# Fitting an antibody to a charged helical surface

How can an antibody grip a surface where acids, bases and hydrophobic side chains lie close together? That was the problem posed by a mostly helical site on the transposon-transfer assisting protein from Eubacteriales. All structures and outcomes here were computed, so every statement about binding is a prediction and none is a measurement.

Target sequence: MMMFNVEEQNILAVLHAETREATIADIRMVLDNIDDLELEEVCRHTLNKLMKISDEEYAALDLEVDEGFAYEE

Starting antibody Fv: VH: EVQLQESGPGLAKPSQTLSLTCSVTGSSVTSHILNWIRKFPGNKLEYMGYIRRSGSTNYNPSLKSQISITRDTSKNHYYLQLNSVTTEDTATYYCAREEIVTSLLDVWGTGTTVTVSS VL: DIVLTQSPASLPVSLGQRATISCRASKSVTYSGIEYLHWYQQKPGQPPKPLIYLADNLESGVPARFSGSGSGTDFTLNIHPVEEEDAATYYCQHHGRDLLTFGGGTKLEIK

Structure prediction before any mutation:
């Protein structure tokens, strides 16, 4: 299973959609409109991981913000 | 369809400033991350630097004192300037677009050859 | 900086055989579980052409006889079966945080 780090999980918590394809589109829109090198890198890694996993693997991700998984830096 | 085409002087003398143009069709220069790469005699490739969509640049440290990458949005061109050239700068020069997600150099120009000779 | 070392520098191969090209990085090119290593083909008189991105993904329009594999520091481009049109120089390329680097190239020649 593909692992998302804390920064990537934060991106997904904010930008996720019902489907993997829609989430990719949302994050790509952010990537197309930023020029912050660190944020761009996190978005790029998140997108490349989303493109490597299946729709079933995506559906199994726990992306709900209200579950209290917010930890450290 | 995005297309890139380099142009340059063909010949330069040592100590001159080399100026190259990358002409873009099918898209705006503000939409791309554009890289300059050169190929030496002997088929070695060297990354030279890039210009981001914002206009920010990054250069190969080995070239940083000589190189400038700019663009002109009204002409839809990218430019490469290389100061104080030597015969070691004889190469075929390419511009290439970087795909923003994967970082693959997915579109290349056809290249322009510059010979630096006395 | 990351140095990419390709081997062999020259690779003579008979038609129909397998060509295997190695690219070794001086440091890992894995960032957040993704392999940021690409392969390009360059034929005489032409610009480089993308073949494989992120180690093992075939670029659109590239024949299935090309494949890539590897992780971390060791990567391989395979061509099987080799065809006449595959005579070219092949480059691996790494995209890092600040810098792109190319391997030294492997010249594939058909015997």
């Amino acid at each position: 299973m593909m692992m998302f780090n804390v920064e990537e999980q934060n991106i997904l918590a904010v930008l996720h959609a019902e489907t993997r394809e829609a989430t990719i589109a949302d994050i790509r829109m952010v990537l197309d409109n930023i020029d912050d090198l660190e944020l761009e890198e996190v978005c790029r890694h998140t997108l490349n991981k989303l493109m490597k996993i299946s729709d079933e693997e995506y559906a199994a991700l726990d992306l709900e913000v209200d579950e209290g998984f917010a930890y450290e830096e | 369809e995005v297309q890139l085409q380099e142009s340059g002087p063909g010949l330069a003398k040592p100590s001159q400033t080399l100026s190259l143009t990358c002409s873009v069709t099918g898209s705006s220069v503000t939409s791309h991350i554009l890289n300059w790469i050169r190929k030496f005699p002997g088929n070695k490739l060297e990354y030279m630097g890039y210009i981001r969509r914002s206009g920010s640049t990054n250069y190969n440290p080995s070239l940083k004192s000589q190189i400038s990458i700019t663009r002109d949005t009204s002409k839809n061109h990218y430019y490469l300037q290389l100061n104080s050239v030597t015969t070691e700068d004889t190469a075929t020069y390419y511009c290439a677009r970087e795909e923003i997600v994967t970082s693959l150099l997915d579109v290349w120009g056809t290249g322009t050859t510059v010979t630096v000779s006395s | 900086d990351i140095v990419l070392t390709q081997s062999p520098a020259s690779l003579p191969v008979s038609l129909g055989q397998r060509a295997t090209i190695s690219c070794r990085a001086s440091k890992s090119v894995t960032y957040s579980g993704i392999e940021y290593l690409h392969w390009y083909q360059q034929k005489p008189g032409q610009p480089p052409k993308p073949l494989i991105y992120l180690a093992d993904n075939l670029e659109s329009g590239v024949p299935a006889r090309f494949s890539g594999s590897g992780s971390g520091t060791d990567f391989t481009l395979n061509i099987h079966p080799v065809e006449e049109e595959d005579a070219a120089t092949y480059y691996c390329q790494h995209h890092g945080r600040d810098l792109l680097t190319f391997g030294g190239g492997t010249k594939l020649e058909i015997k």

Numbering is sequential along each chain and follows no antibody scheme. Antibody residues are marked heavy or light. Each mutant was built from, and compared with, the best design so far, called the template.

## 1. Heavy R52L + S54D + S56E

Predicted affinity decreased sharply with heavy R52L + S54D + S56E. In CDR-H2, heavy R52 had formed salt bridges with target D35 and E40 and rested against L37. Heavy S54 had hydrogen-bonded to target D35, which heavy S56 only grazed. The mutant could not be placed reliably. Removing a positive charge and adding negative ones beside an acidic patch probably replaced attraction with repulsion.

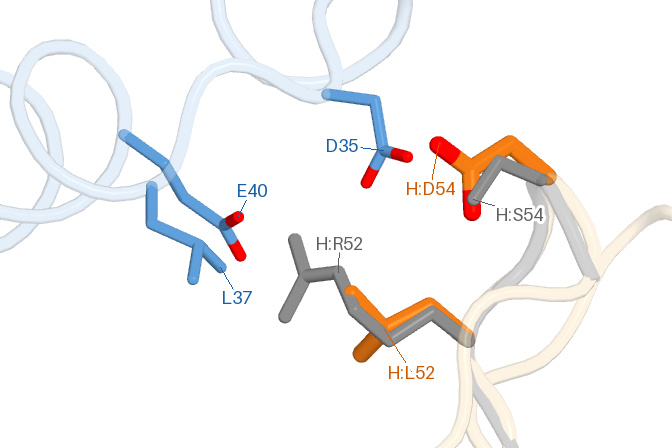
Heavy R52L + S54D overlaid on the template's pose near target D35, L37 and E40, with old side chains gray, new ones orange and target residues blue. Here and below, any dashes link polar atoms that lie close in one sampled model; the text goes by what most predictions agree on, which may be fewer bonds.

## 2. Heavy V101I

Heavy V101I was computed to be unfavorable. This CDR-H3 valine had touched target L47 and bonded through its backbone to N48. Isoleucine kept both contacts and reached target R28 and M51, while the salt bridge from light D56 to target K52 disappeared. The extra contact did not pay, perhaps because the larger branched side chain fitted awkwardly.

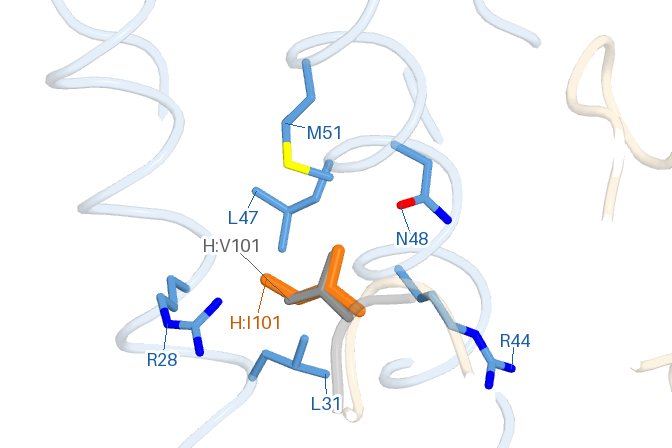
Heavy V101I among target R28, L31, R44, L47, N48 and M51.

## 3. Heavy R52M

Heavy R52M was far inferior by the score, and no dependable pose emerged. Methionine is long and flexible like arginine, but cannot pair with target D35 and E40. This single edit suggested that the position needed arginine's charged, hydrogen-bonding tip as well as its length.

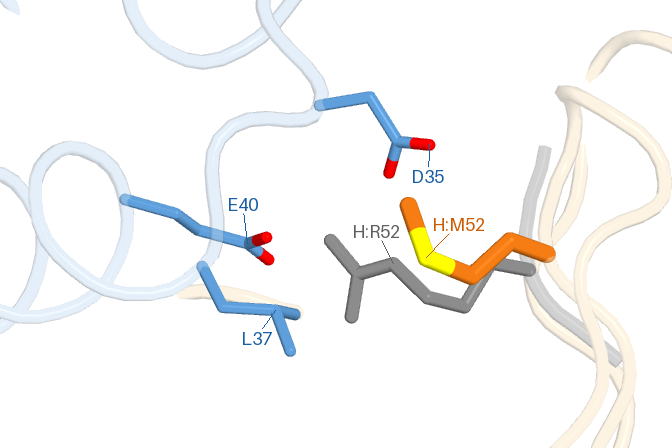
Heavy R52M overlaid on the template's pose beside target D35, L37 and E40.

## 4. Light L54T

Light L54T left predicted affinity essentially unchanged. In CDR-L2, leucine's contact with target N48 gave way to hydrogen bonds from threonine to target K52. The heavy chain gained bonds to target R44 but lost others to D32 and D35. These changes may have cancelled, and the template kept leucine.

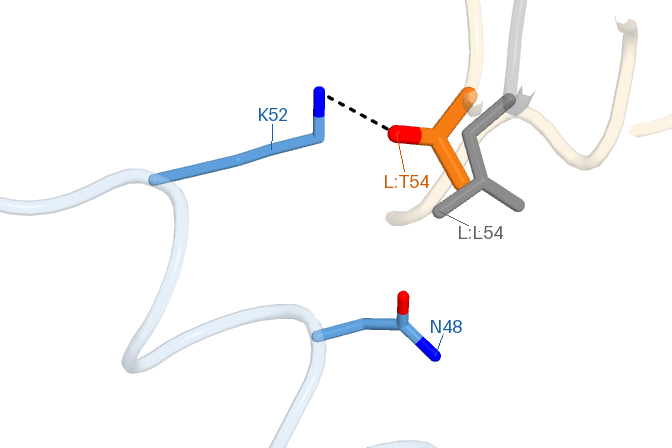
Light L54T with target N48 and K52.

## 5. Light S32K

Light S32K was computed to be strongly unfavorable. The small CDR-L1 serine had lain against target H45 and hydrogen-bonded to E8 and K49. The mutant's placement was uncertain, but lysine plausibly crowded this network and brought a like charge toward target K49.

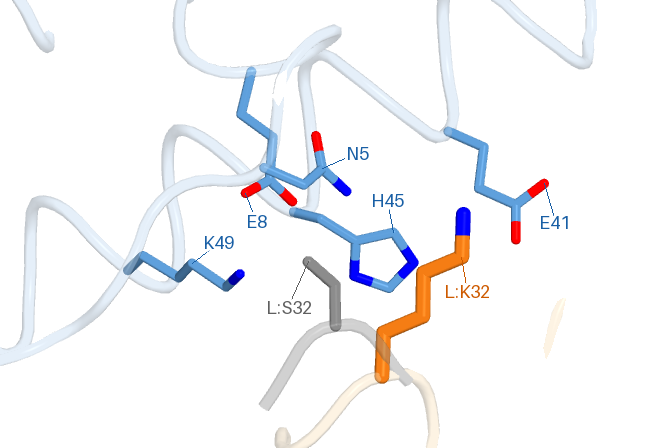
Light S32K with target N5, E8, E41, H45 and K49.

## 6. Heavy V101Q

Heavy V101Q was level with the template by the score and was not kept. Glutamine preserved valine's contacts and added hydrogen bonds to target R28 and N48, while light D56 lost its bridge to target K52. A polar group must shed water to form such bonds, which may have offset their benefit.

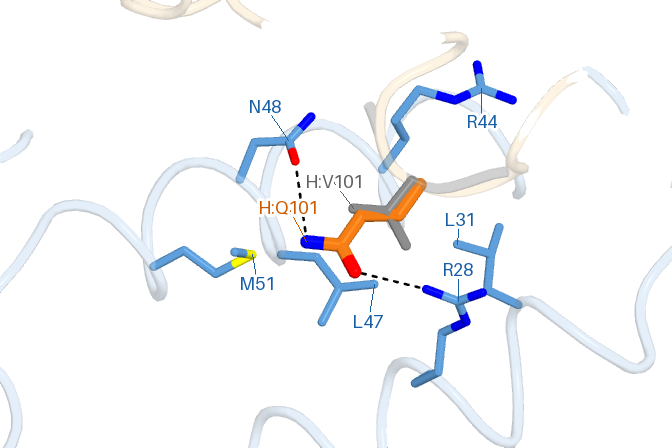
Heavy V101Q among target R28, L31, R44, L47, N48 and M51.

## 7. Light D56S

With light D56S, predicted affinity decreased. The CDR-L2 aspartate had paired with target K52, whereas serine found no lasting partner. Lost charge attraction was the likely cause, although the previous mutant had dropped the direct bridge at no net cost.

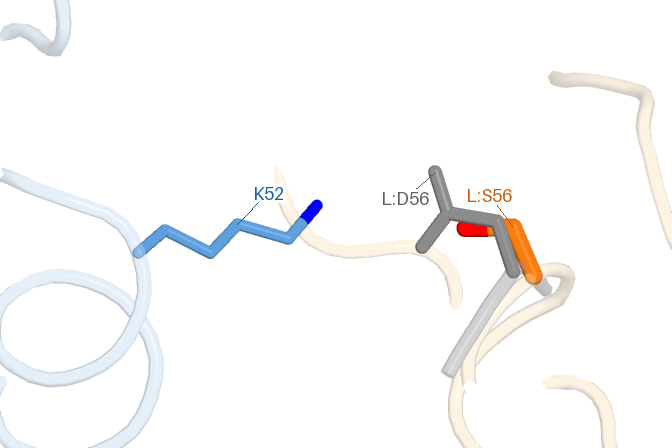
Light D56S with target K52.

## 8. Heavy E99D

Heavy E99D was computed to be neutral. Either acid at this CDR-H3 position formed a salt bridge with target R28, whose flexibility probably accommodated the shorter side chain. The template retained glutamate.

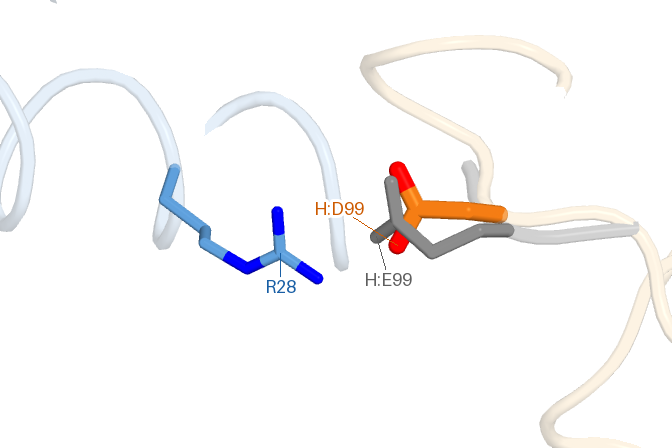
Heavy E99D with target R28.

## 9. Heavy I100L + light Y31S + light G33D

Predicted affinity increased with heavy I100L + light Y31S + light G33D, and this mutant became the template. Heavy L100 kept isoleucine's contacts with target L31 and R44 and also reached D32. Light S31 hydrogen-bonded to target H45, which tyrosine had only brushed. Light D33 grazed target M3 and K49, where glycine had made no steady contact. Together these changes apparently outweighed the loss of light D56's bridge to target K52, but no edit could be credited alone.

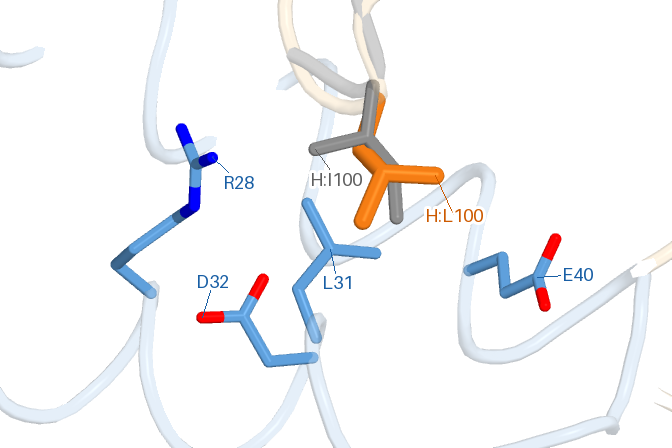
Heavy I100L with target R28, L31, D32 and E40.

## 10. Heavy R52H + light I34M + light Y36D

Heavy R52H + light I34M + light Y36D was inferior by the score. Histidine hydrogen-bonded to target E40 and the backbone of target I34, but lacked arginine's salt bridges. Light M34 added target H45 to its contacts with N48 and K49. Light D36 exchanged tyrosine's bond to target N48 for a salt bridge with R44, while sitting near the like-charged E41. The lost heavy-chain bridges were a plausible cause, though the edits were not separated.

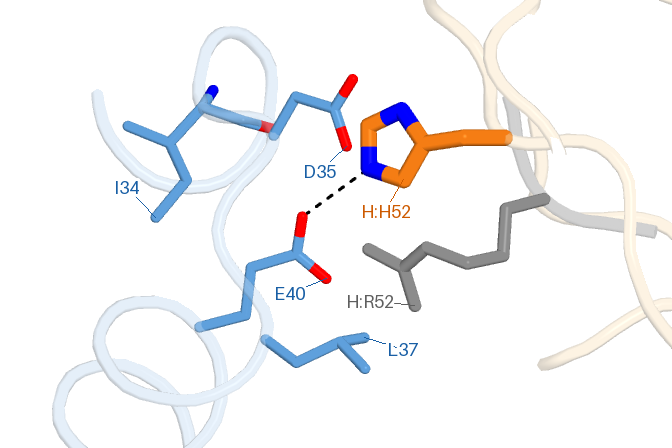
Heavy R52H with target I34, D35, L37 and E40.

## 11. Light Y36K

Light Y36K was computed to be unfavorable. The CDR-L1 tyrosine had rested against target R44 and H45 and hydrogen-bonded to H45 and N48. Lysine kept the H45 bond and paired with target E41, but gave up the ring's packing and the N48 bond. A positive charge may also have been poorly suited to the neighborhood of target R44.

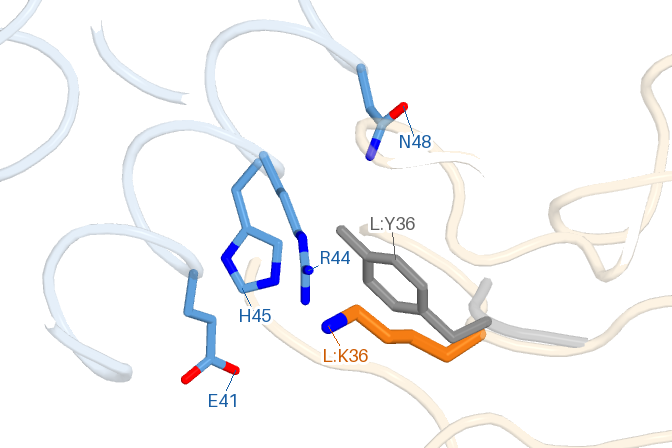
Light Y36K with target E41, R44, H45 and N48.

## 12. Heavy R52Y + light I34S + light R97N

Predicted affinity decreased greatly with heavy R52Y + light I34S + light R97N. In the template, heavy R52 had bridged to target D35 and E40, light I34 had leaned on target N48 and K49, and light R97 in CDR-L3 had paired with target E41. The mutant had no trustworthy pose, probably because several anchors were removed together.

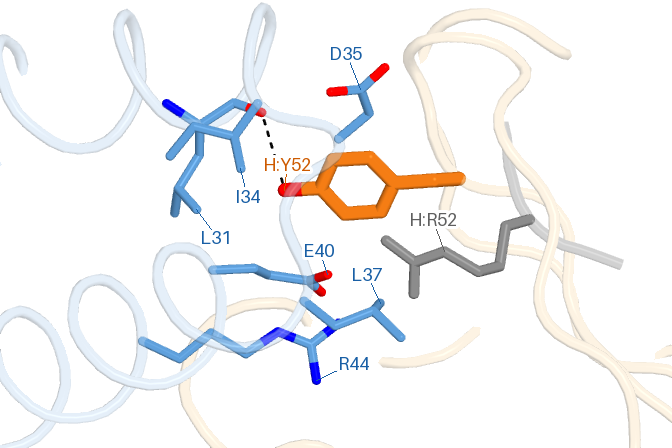
Heavy R52Y overlaid on the template's pose near target L31, I34, D35, L37, E40 and R44.

## 13. Light Y36E

Light Y36E was superior by the score and was carried forward. Glutamate gave up tyrosine's packing and its bond to target N48, but kept the bond to H45 and formed a salt bridge with R44. Backbone bonding to target R44 shifted from heavy L100 to heavy V101 and T102. The contrast with lysine suggested that negative charge suited this position. Aspartate had been tried only alongside other edits, which could have masked a benefit.

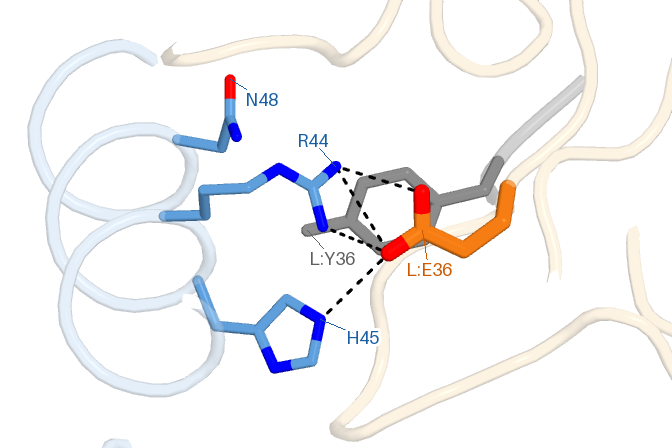
Light Y36E with target R44, H45 and N48.

## 14. Heavy R52H + light S31L + light N57Y

Heavy R52H + light S31L + light N57Y decreased predicted affinity. Histidine again hydrogen-bonded to target E40 without reproducing arginine's salt bridges. Light S31, by now bonded to target E41, became a leucine lying against target H45. Light Y57 touched target K52 but lost asparagine's hydrogen bond to it. Each edit sacrificed a polar interaction, so any could have contributed.

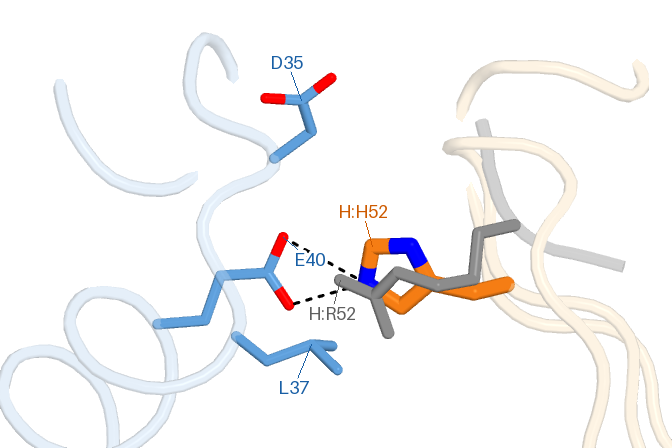
Heavy R52H with target D35, L37 and E40.

## 15. Heavy S103R + light S31D + light L54F

The combination heavy S103R + light S31D + light L54F was computed to be unfavorable. Heavy S103 had hydrogen-bonded to target R44, and light S31 to target E41. Each replacement faced that former partner with a like charge, making repulsion a reasonable explanation. Light E36 also lost its bridge to target R44, while light F54 touched target N48 as leucine had.

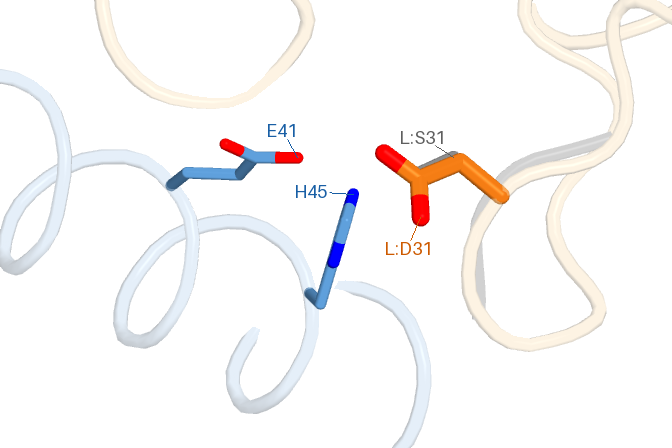
Light S31D with target E41 and H45.

## 16. Heavy S103L

With heavy S103L, predicted affinity increased, and the edit joined the template. In CDR-H3, serine's hydrogen bond to target R44 gave way to leucine packing against the same residue. Light R97 added packing against target E41, although light E36 drew near that acid and several hydrogen bonds elsewhere disappeared. Arginine has a hydrocarbon stem and a flat head, and covering such surfaces may have repaid the losses.

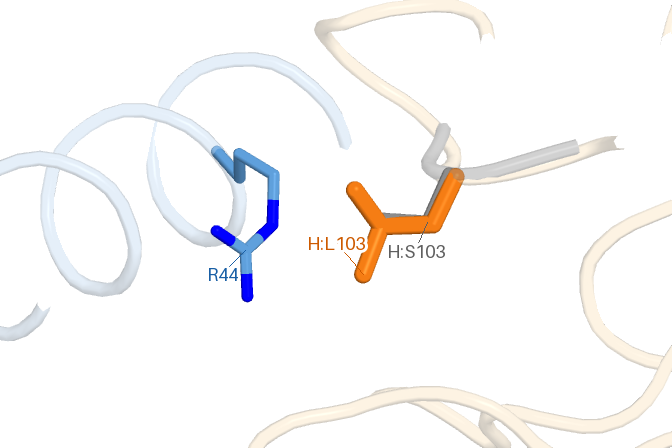
Heavy S103L with target R44.

## 17. Light L99Q

Light L99Q made no appreciable difference by the score and was not adopted. Neither side chain at this CDR-L3 position contacted the target consistently, which probably explained the tolerance. Heavy R53 lost a bond to the backbone of target I34 without evident cost.

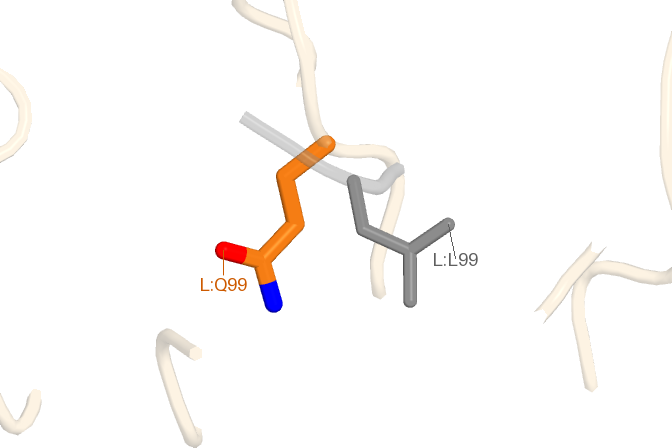
Light L99Q, with no target residue close enough to be drawn.

## The resulting design

The best design combined heavy I100L + S103L with light Y31S + G33D + Y36E. It was far superior to the starting antibody by the score, and its interface was modeled with confidence.

Final antibody Fv: VH: EVQLQESGPGLAKPSQTLSLTCSVTGSSVTSHILNWIRKFPGNKLEYMGYIRRSGSTNYNPSLKSQISITRDTSKNHYYLQLNSVTTEDTATYYCAREELVTLLLDVWGTGTTVTVSS VL: DIVLTQSPASLPVSLGQRATISCRASKSVTSSDIEELHWYQQKPGQPPKPLIYLADNLESGVPARFSGSGSGTDFTLNIHPVEEEDAATYYCQHHGRDLLTFGGGTKLEIK

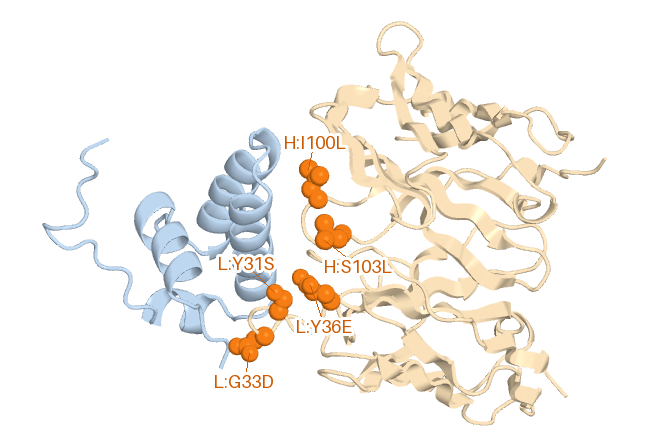
The whole final complex, with the target pale blue, the antibody pale orange and side chains that differ from the start as orange spheres.

## What this target wanted

The predictions favored arginine at heavy 52, facing target D35 and E40, with neighboring hydrogen bonds from heavy R53 and S54. They also favored a small serine at light 32, which finally bonded to target N5, E8 and K49, and an acid at light 56, whose bridge to target K52 was present again in the final model. Light R97 paired with target E41, though it was never edited alone.

Around target R44 and H45, the preferred residues were leucine at heavy 103 and glutamate at light 36. That glutamate's bridge to R44 was absent from the final model, while its bond to H45 remained. Heavy L100, light S31 and light D33 were favored as a group. Heavy 101 accepted valine or glutamine against target L47, and heavy 99 accepted either acid.

The predictions argued against replacing heavy R52, removing the charge at light 56, placing lysine at light 32 or 36, or using isoleucine at heavy 101. Combined edits also cautioned against acids beside target D35 and an arginine beside target R44.